Mutating a nanobody against immunity protein 51

The target is immunity protein 51 of a polymorphic toxin system from Bacteroidales, possibly just one domain of it. The binder is a 119-residue nanobody, numbered sequentially rather than by an antibody scheme.

Target sequence: MKEETLSPFKLIQHSDSWSLILVTDDAALSLLALSPDELELDEDLEYGGYFWDALAQYHLHSGRVELEDEVGFDSESSMFCMYSSSESALRRFAESFKEACADPETLKEMLQGFGEYLDY

Starting nanobody: EVQLQESGGGLVQAGGSLRLSCAASGRAGDIFFAGWFRQAPGKEREFVAEIKWGSGTTYYADSVKGRFTISRDNAKNTVYLQMNSLKPEDTAVYYCAAILISDLDTQYWGQGTQVTVSS

This is the structural model for those sequences.
């Protein structure tokens, strides 16, 4: 039941820490309320781990500021990764992040603002 | 499935050094995390050090920071623990552990290698 609530995210315990993981395959794209065509994003943009990292950072800093000091990011090109010593912090983030991505208007707002978290 | 084989344990004087190795075989190219835990007699197994395979990011227990260094060799699917400035309280069985990206719900364990630090 708890795993289904987080799907397709996975929450794993490692060391004395936790990681929230999203493998960036086609199933991950189902989190987004709008299709790639509807998003009208740059066709060179990859929907990999850094895309999800930037989107998550926007959500963190715009809507979940109380978690800023509890979490860190360690994403790779094919994988989103957020870590914390607090399992509950990661679960709360994942639940609200999924809700935001699943709402078309909220998703559009996130995509208008997330660019500052894409590293160039 | 992955198999983990530790080596490098032994008896060493306080202040000395040891280097542990853990060779992964089987589905070793799928490693997400690899690391070391230890268990002293009568105590629970505790985290020592861990490395995220793709990024190389390392994590350490407070008790070993500055004395132990974890590293890995991607070509050999091997993780290392360099243990310096060893203390009697480092005495334990050291276990290699790994999590695979294709099987995130399972942590794989080695058989363990004994490290004994005499004063």

The site on the target combines a hydrophobic patch on the strands (I12, I21 and M79, with K10 nearby), a polar loop carrying H14 and S15, and an acidic loop carrying D74 and E76. The nanobody's CDR1 and CDR3 cover the patch, while CDR2 reaches both loops.

All structures and binding outcomes here are computer predictions, not measurements. Each variant is compared with the template, the best design up to that point. Mutations are always in the nanobody.

1. Q: What do G54R and D105L do together? In CDR2, G54 only grazes target E76, while D105 in CDR3 forms a salt bridge with target K10. A: The pair is predicted to impair binding. The variant has no reliable pose, so its contacts are unknown, and either mutation could be responsible.

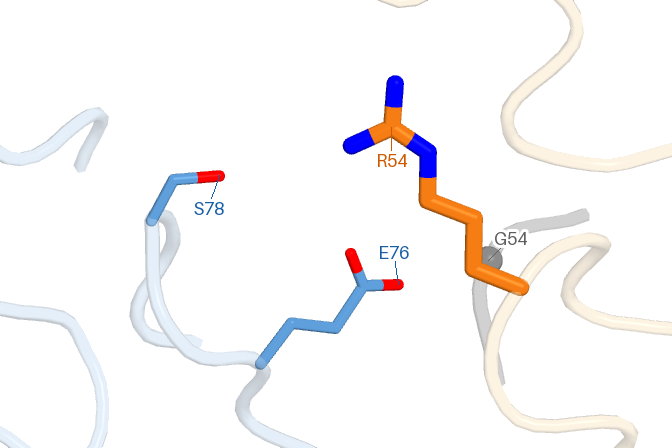
G54R near target E76 and S78, with the old side chain gray, the new one orange and target residues blue. In every panel, a dashed line is a polar contact in that particular model; only those that persist from model to model count as bonds in the text.

2. Q: How does the template respond to E50Y with K52G, both in CDR2? E50 packs against target H14 and hydrogen-bonds to H14 and S15. K52 forms salt bridges with target D74 and E76, bonds to the D74 backbone, and lies against D74 and C81. A: Predicted affinity decreases, and the pose is uncertain. Changing polar contacts to both target loops at once is a plausible cause.

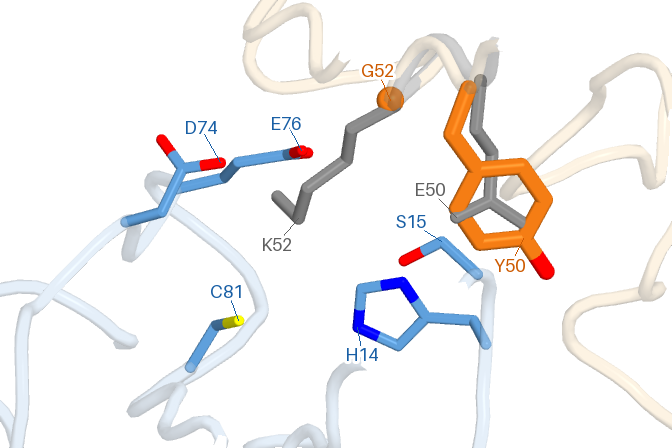
K52G and E50Y laid onto the template's pose, with target H14, S15, D74, E76 and C81.

3. Q: What about G54Y alone, putting an aromatic ring where glycine brushes target E76? A: It is predicted to be deleterious. No dependable pose emerges, but glycine takes little room and allows unusual backbone angles, and CDR2 may need either property here.

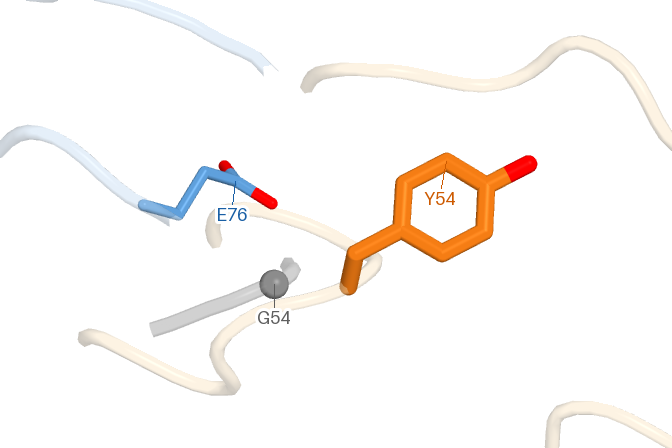
G54Y beside target E76.

4. Q: F33 in CDR1 rests against target I12 and H14. What does F33Y change? A: It is predicted to be neutral and is not kept. Tyrosine retains the packing and adds hydrogen bonds to target H14 and S19. Elsewhere, nanobody S55 gains contact with target E76, and L104 loses contact with target I21. The new bonds may only repay the cost of taking a hydroxyl out of water.

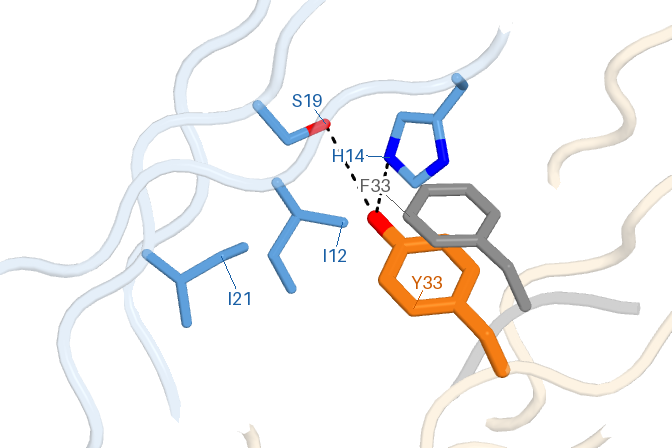
F33Y among target I12, H14, S19 and I21.

5. Q: K52Q puts a neutral amide in place of the lysine that pairs with target D74 and E76. What follows? A: A predicted loss, with no clear pose. Glutamine can hydrogen-bond but cannot form salt bridges, which probably matters beside these acids.

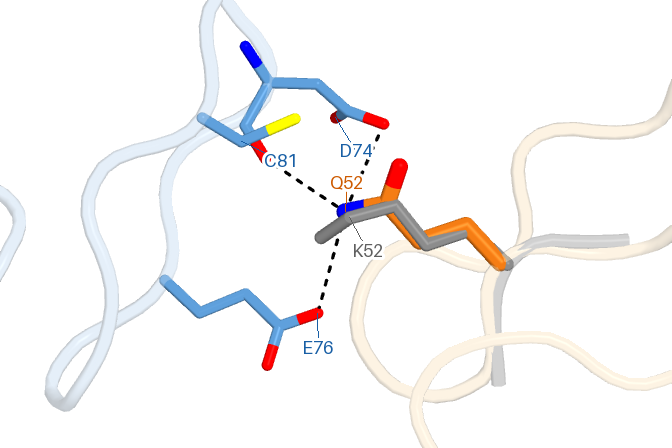
K52Q with target D74, E76 and C81.

6. Q: S55 in CDR2 hydrogen-bonds to target D74 and, through its own backbone, to E76. How does S55N fare? A: It is predicted to be damaging. The pose is unresolved, though asparagine may be too large to reproduce serine's close fit.

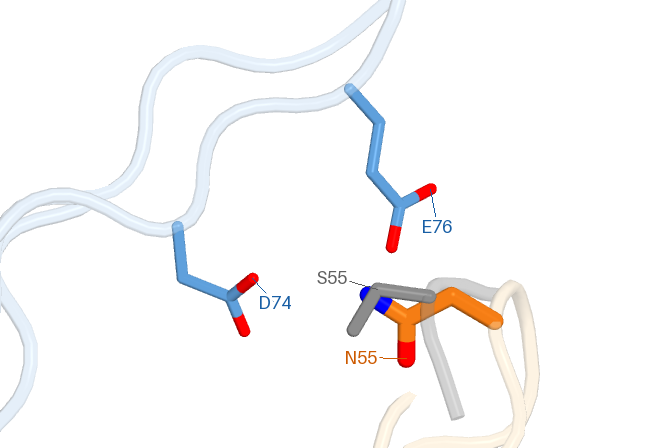
S55N next to target D74 and E76.

7. Q: What happens with T57N plus L104I? T57 in CDR2 hydrogen-bonds to target D74, and L104 in CDR3 touches target K10, I12 and I21. A: The pair is predicted to be tolerated, with no real gain, and the template stays. Each mutation preserves its position's polar or hydrophobic character, which may explain this, but an unreliable pose leaves doubt.

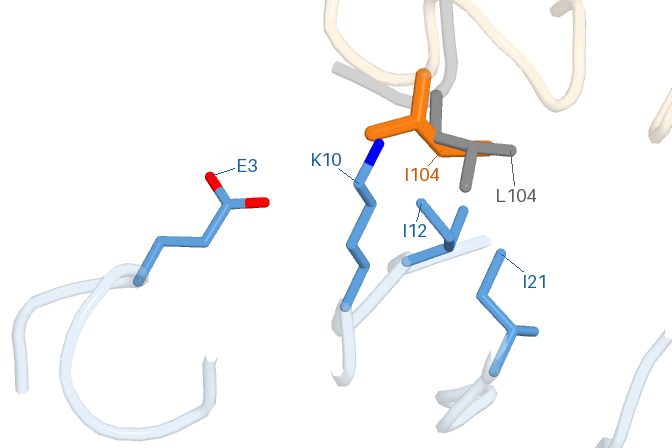
L104I with target E3, K10, I12 and I21.

8. Q: What does K52S do, shortening the side chain that reaches target D74, E76 and C81? A: It is predicted to impair binding and yields no settled pose. Serine lacks both lysine's charge and its reach, so those contacts are probably lost.

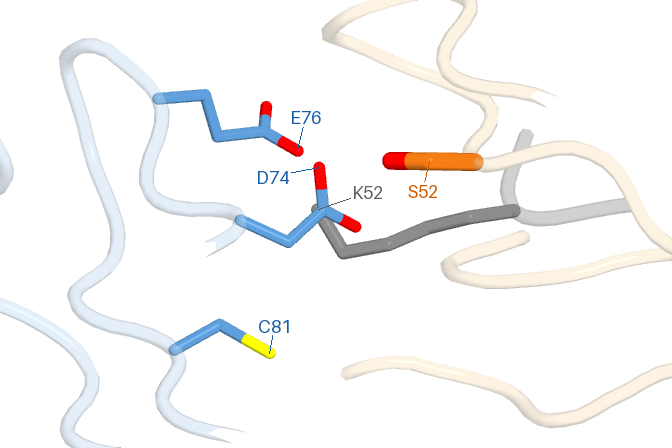
K52S facing target D74, E76 and C81.

9. Q: G54D introduces an acid where glycine skims target E76. What is the effect? A: Predicted affinity decreases, and the pose is uncertain. Repulsion from E76 could contribute, but uncharged tyrosine is also a predicted loss, so giving up glycine is the simpler explanation.

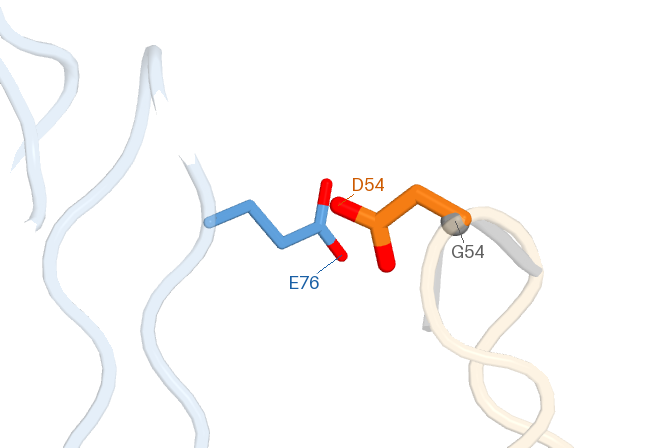
G54D laid onto the template's pose, near target E76.

10. Q: What about F32Y and F33Y together in CDR1? F32 nestles against target I12, I21 and M79, and F33 against I12 and H14. A: The combination is predicted to be deleterious and has no trustworthy pose. Since F33Y alone is predicted to be neutral, suspicion falls on F32Y, whose hydroxyl may suit the hydrophobic patch poorly.

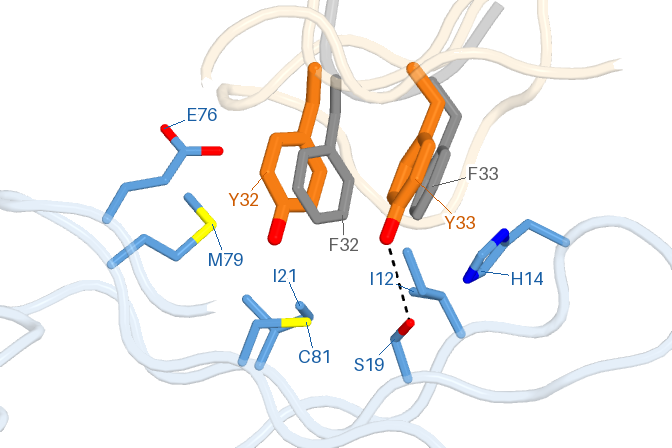
F32Y and F33Y with target I12, H14, S19, I21 and M79.

11. Q: Q107 in CDR3 makes no consistent contact with the target. What does Q107R do? A: It is predicted to improve binding, and this variant becomes the template. Arginine hydrogen-bonds to the backbone of target Q13, and its longer reach likely explains the gain. That comes despite nanobody E50 losing its packing against target H14, and nanobody D62 approaching the like-charged target D16.

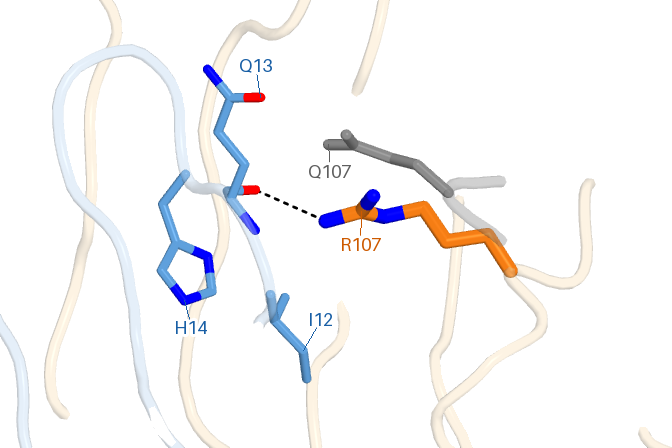
Q107R beside target I12, Q13 and H14.

12. Q: How does K52N with S55R fare? Both original residues engage target D74 and E76, K52 through salt bridges and S55 through hydrogen bonds. A: Predicted affinity decreases sharply, with no reliable pose. The arginine keeps a positive charge in CDR2, but apparently cannot stand in for the original arrangement.

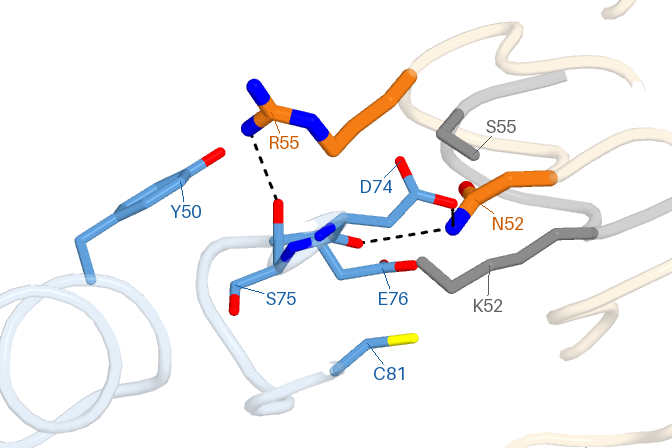
K52N and S55R with target D74, S75, E76 and C81.

13. Q: And S55R alone, replacing the serine bonded to target D74 and E76? A: It is predicted to be damaging, though less so than the preceding pair, implying a further cost from K52N there. The pose is unclear. As with asparagine, bulk may be the problem, even when the charge complements the target.

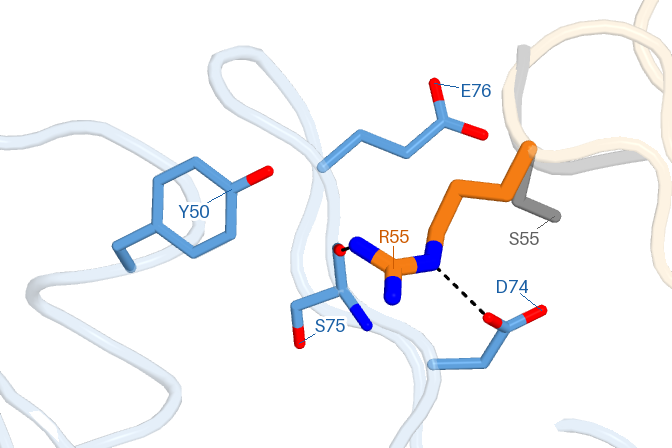
S55R near target D74, S75 and E76.

14. Q: K52R with S55R puts arginines in place of the lysine and serine contacting target D74 and E76. What results? A: A large predicted loss, greater than for S55R alone, and no dependable pose. Charge alone seems insufficient at position 52, although crowding between the arginines could also contribute.

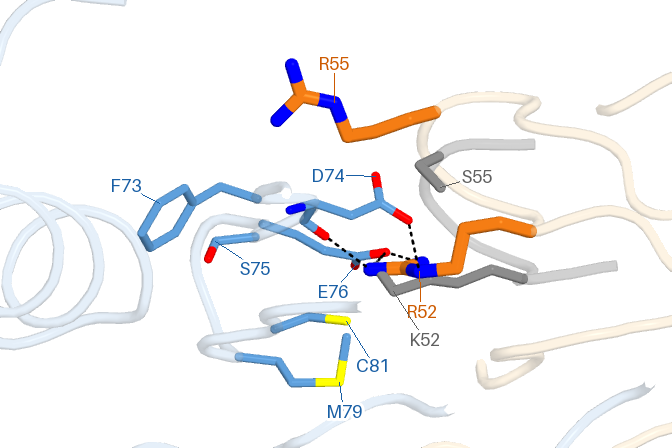
K52R and S55R with target D74, E76, M79 and C81.

15. Q: What do I99V and R107D do in CDR3? I99 contacts target I12, and R107 bonds to the backbone of target Q13. A: They are predicted to impair binding severely, leaving the pose undetermined. Aspartate cannot donate arginine's hydrogen bond, and valine offers less packing surface, but their shares cannot be separated.

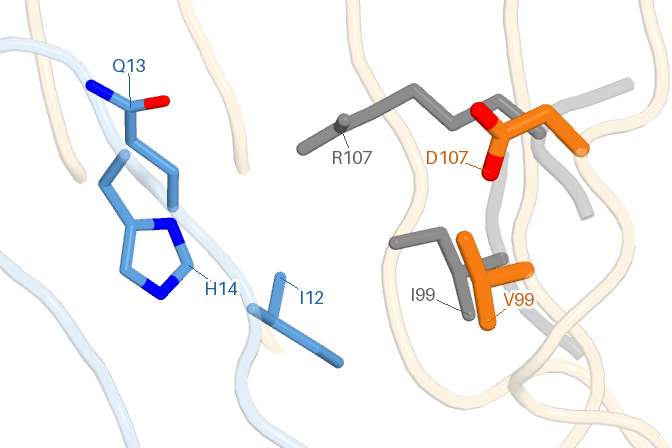
R107D and I99V with target I12, Q13 and H14.

16. Q: T57 hydrogen-bonds to target D74. What is the effect of T57V, which swaps its hydroxyl for a methyl group? A: Predicted affinity decreases. No firm pose is available, but the similar shapes point to the missing hydrogen bond. That fits the predicted tolerance of the variant carrying polar T57N.

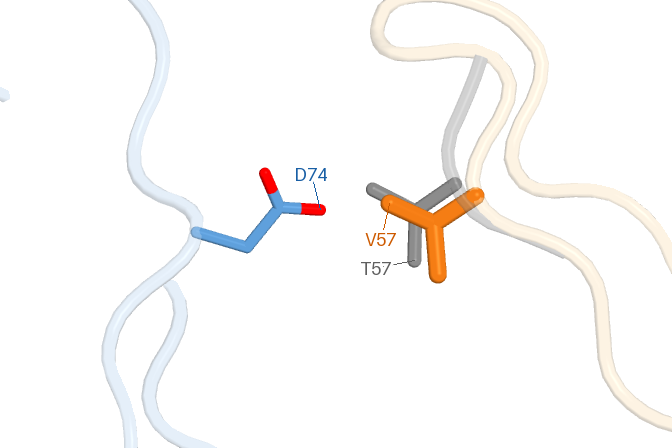
T57V next to target D74.

17. Q: What follows from K52E with S55T, at the lysine and serine that meet target D74 and E76? A: The pair is predicted to be strongly deleterious and has no convincing pose. Glutamate probably repels the acids that lysine attracts, while threonine's part remains unknown.

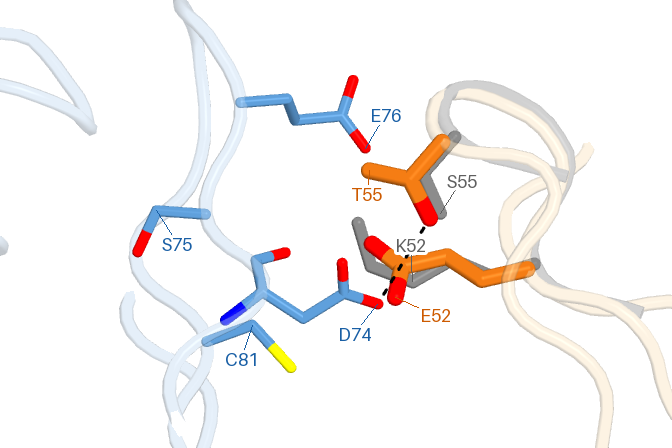
K52E and S55T with target D74, S75, E76 and C81.

18. Q: How does Y59H with D105Y fare? Y59 in CDR2 leans against target H14, and D105 forms the salt bridge with target K10. A: The result is a large predicted gain, and both mutations are kept. H59 hydrogen-bonds to target D16, and Y105 packs against target I12. Nanobody E50 and I99 now pack against target H14, E50 bonds to target S15, and nanobody D62 no longer crowds target D16, though F33 loses contact with target I12. New packing and better polar pairing plausibly outweigh the lost salt bridge, but neither mutation can be credited alone.

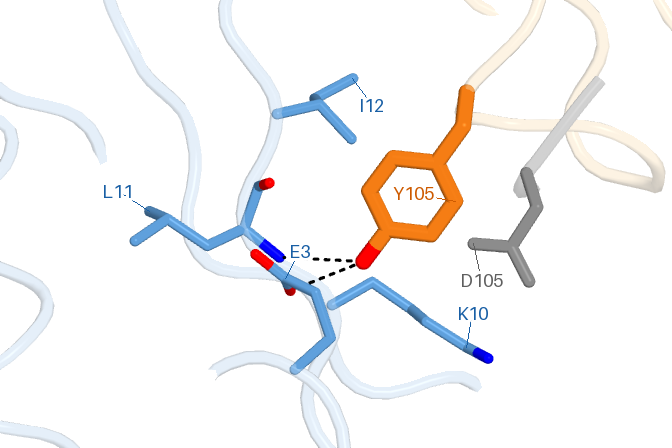
D105Y with target E3, K10, L11 and I12.

The best design overall carries Y59H, D105Y and Q107R. It is predicted to bind far better than the starting nanobody, with moderate confidence in the modelled interface.

Final nanobody: EVQLQESGGGLVQAGGSLRLSCAASGRAGDIFFAGWFRQAPGKEREFVAEIKWGSGTTHYADSVKGRFTISRDNAKNTVYLQMNSLKPEDTAVYYCAAILISDLYTRYWGQGTQVTVSS

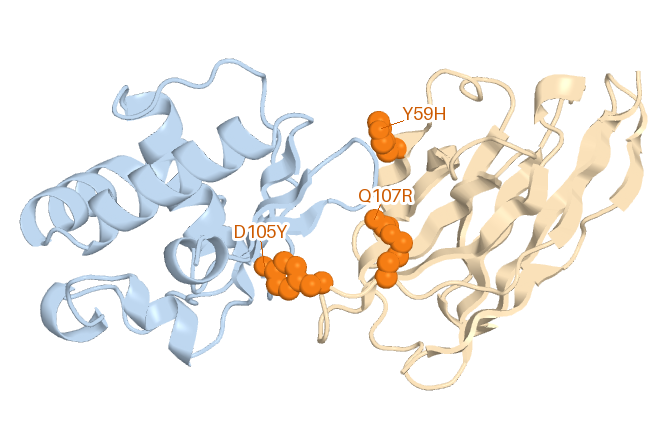
The final complex, with the target pale blue, the nanobody pale orange and the changed side chains as orange spheres.

At the target's acidic D74 and E76, the predictions favor a closely fitted CDR2: lysine at 52, glycine at 54, a small serine at 55 and a hydrogen-bond donor such as threonine at 57. Over target I12, I21 and M79, they favor hydrophobic or aromatic side chains, supplied by nanobody F32, I101, L104 and Y105. The salt bridge to target K10 appears dispensable.

Along target Q13 to D16, the favored design uses polar partners: E50 for H14 and S15, H59 for D16, and a long donor, R107, for the Q13 and H14 backbone. Nanobody F33, I99 and framework F47 add packing there. The support for H59 and Y105 applies to them as a pair.

The predictions argue against replacing K52 or G54, enlarging S55 or making position 57 nonpolar. Less directly, they also disfavor a hydroxyl on the ring at 32 and an acid at 107.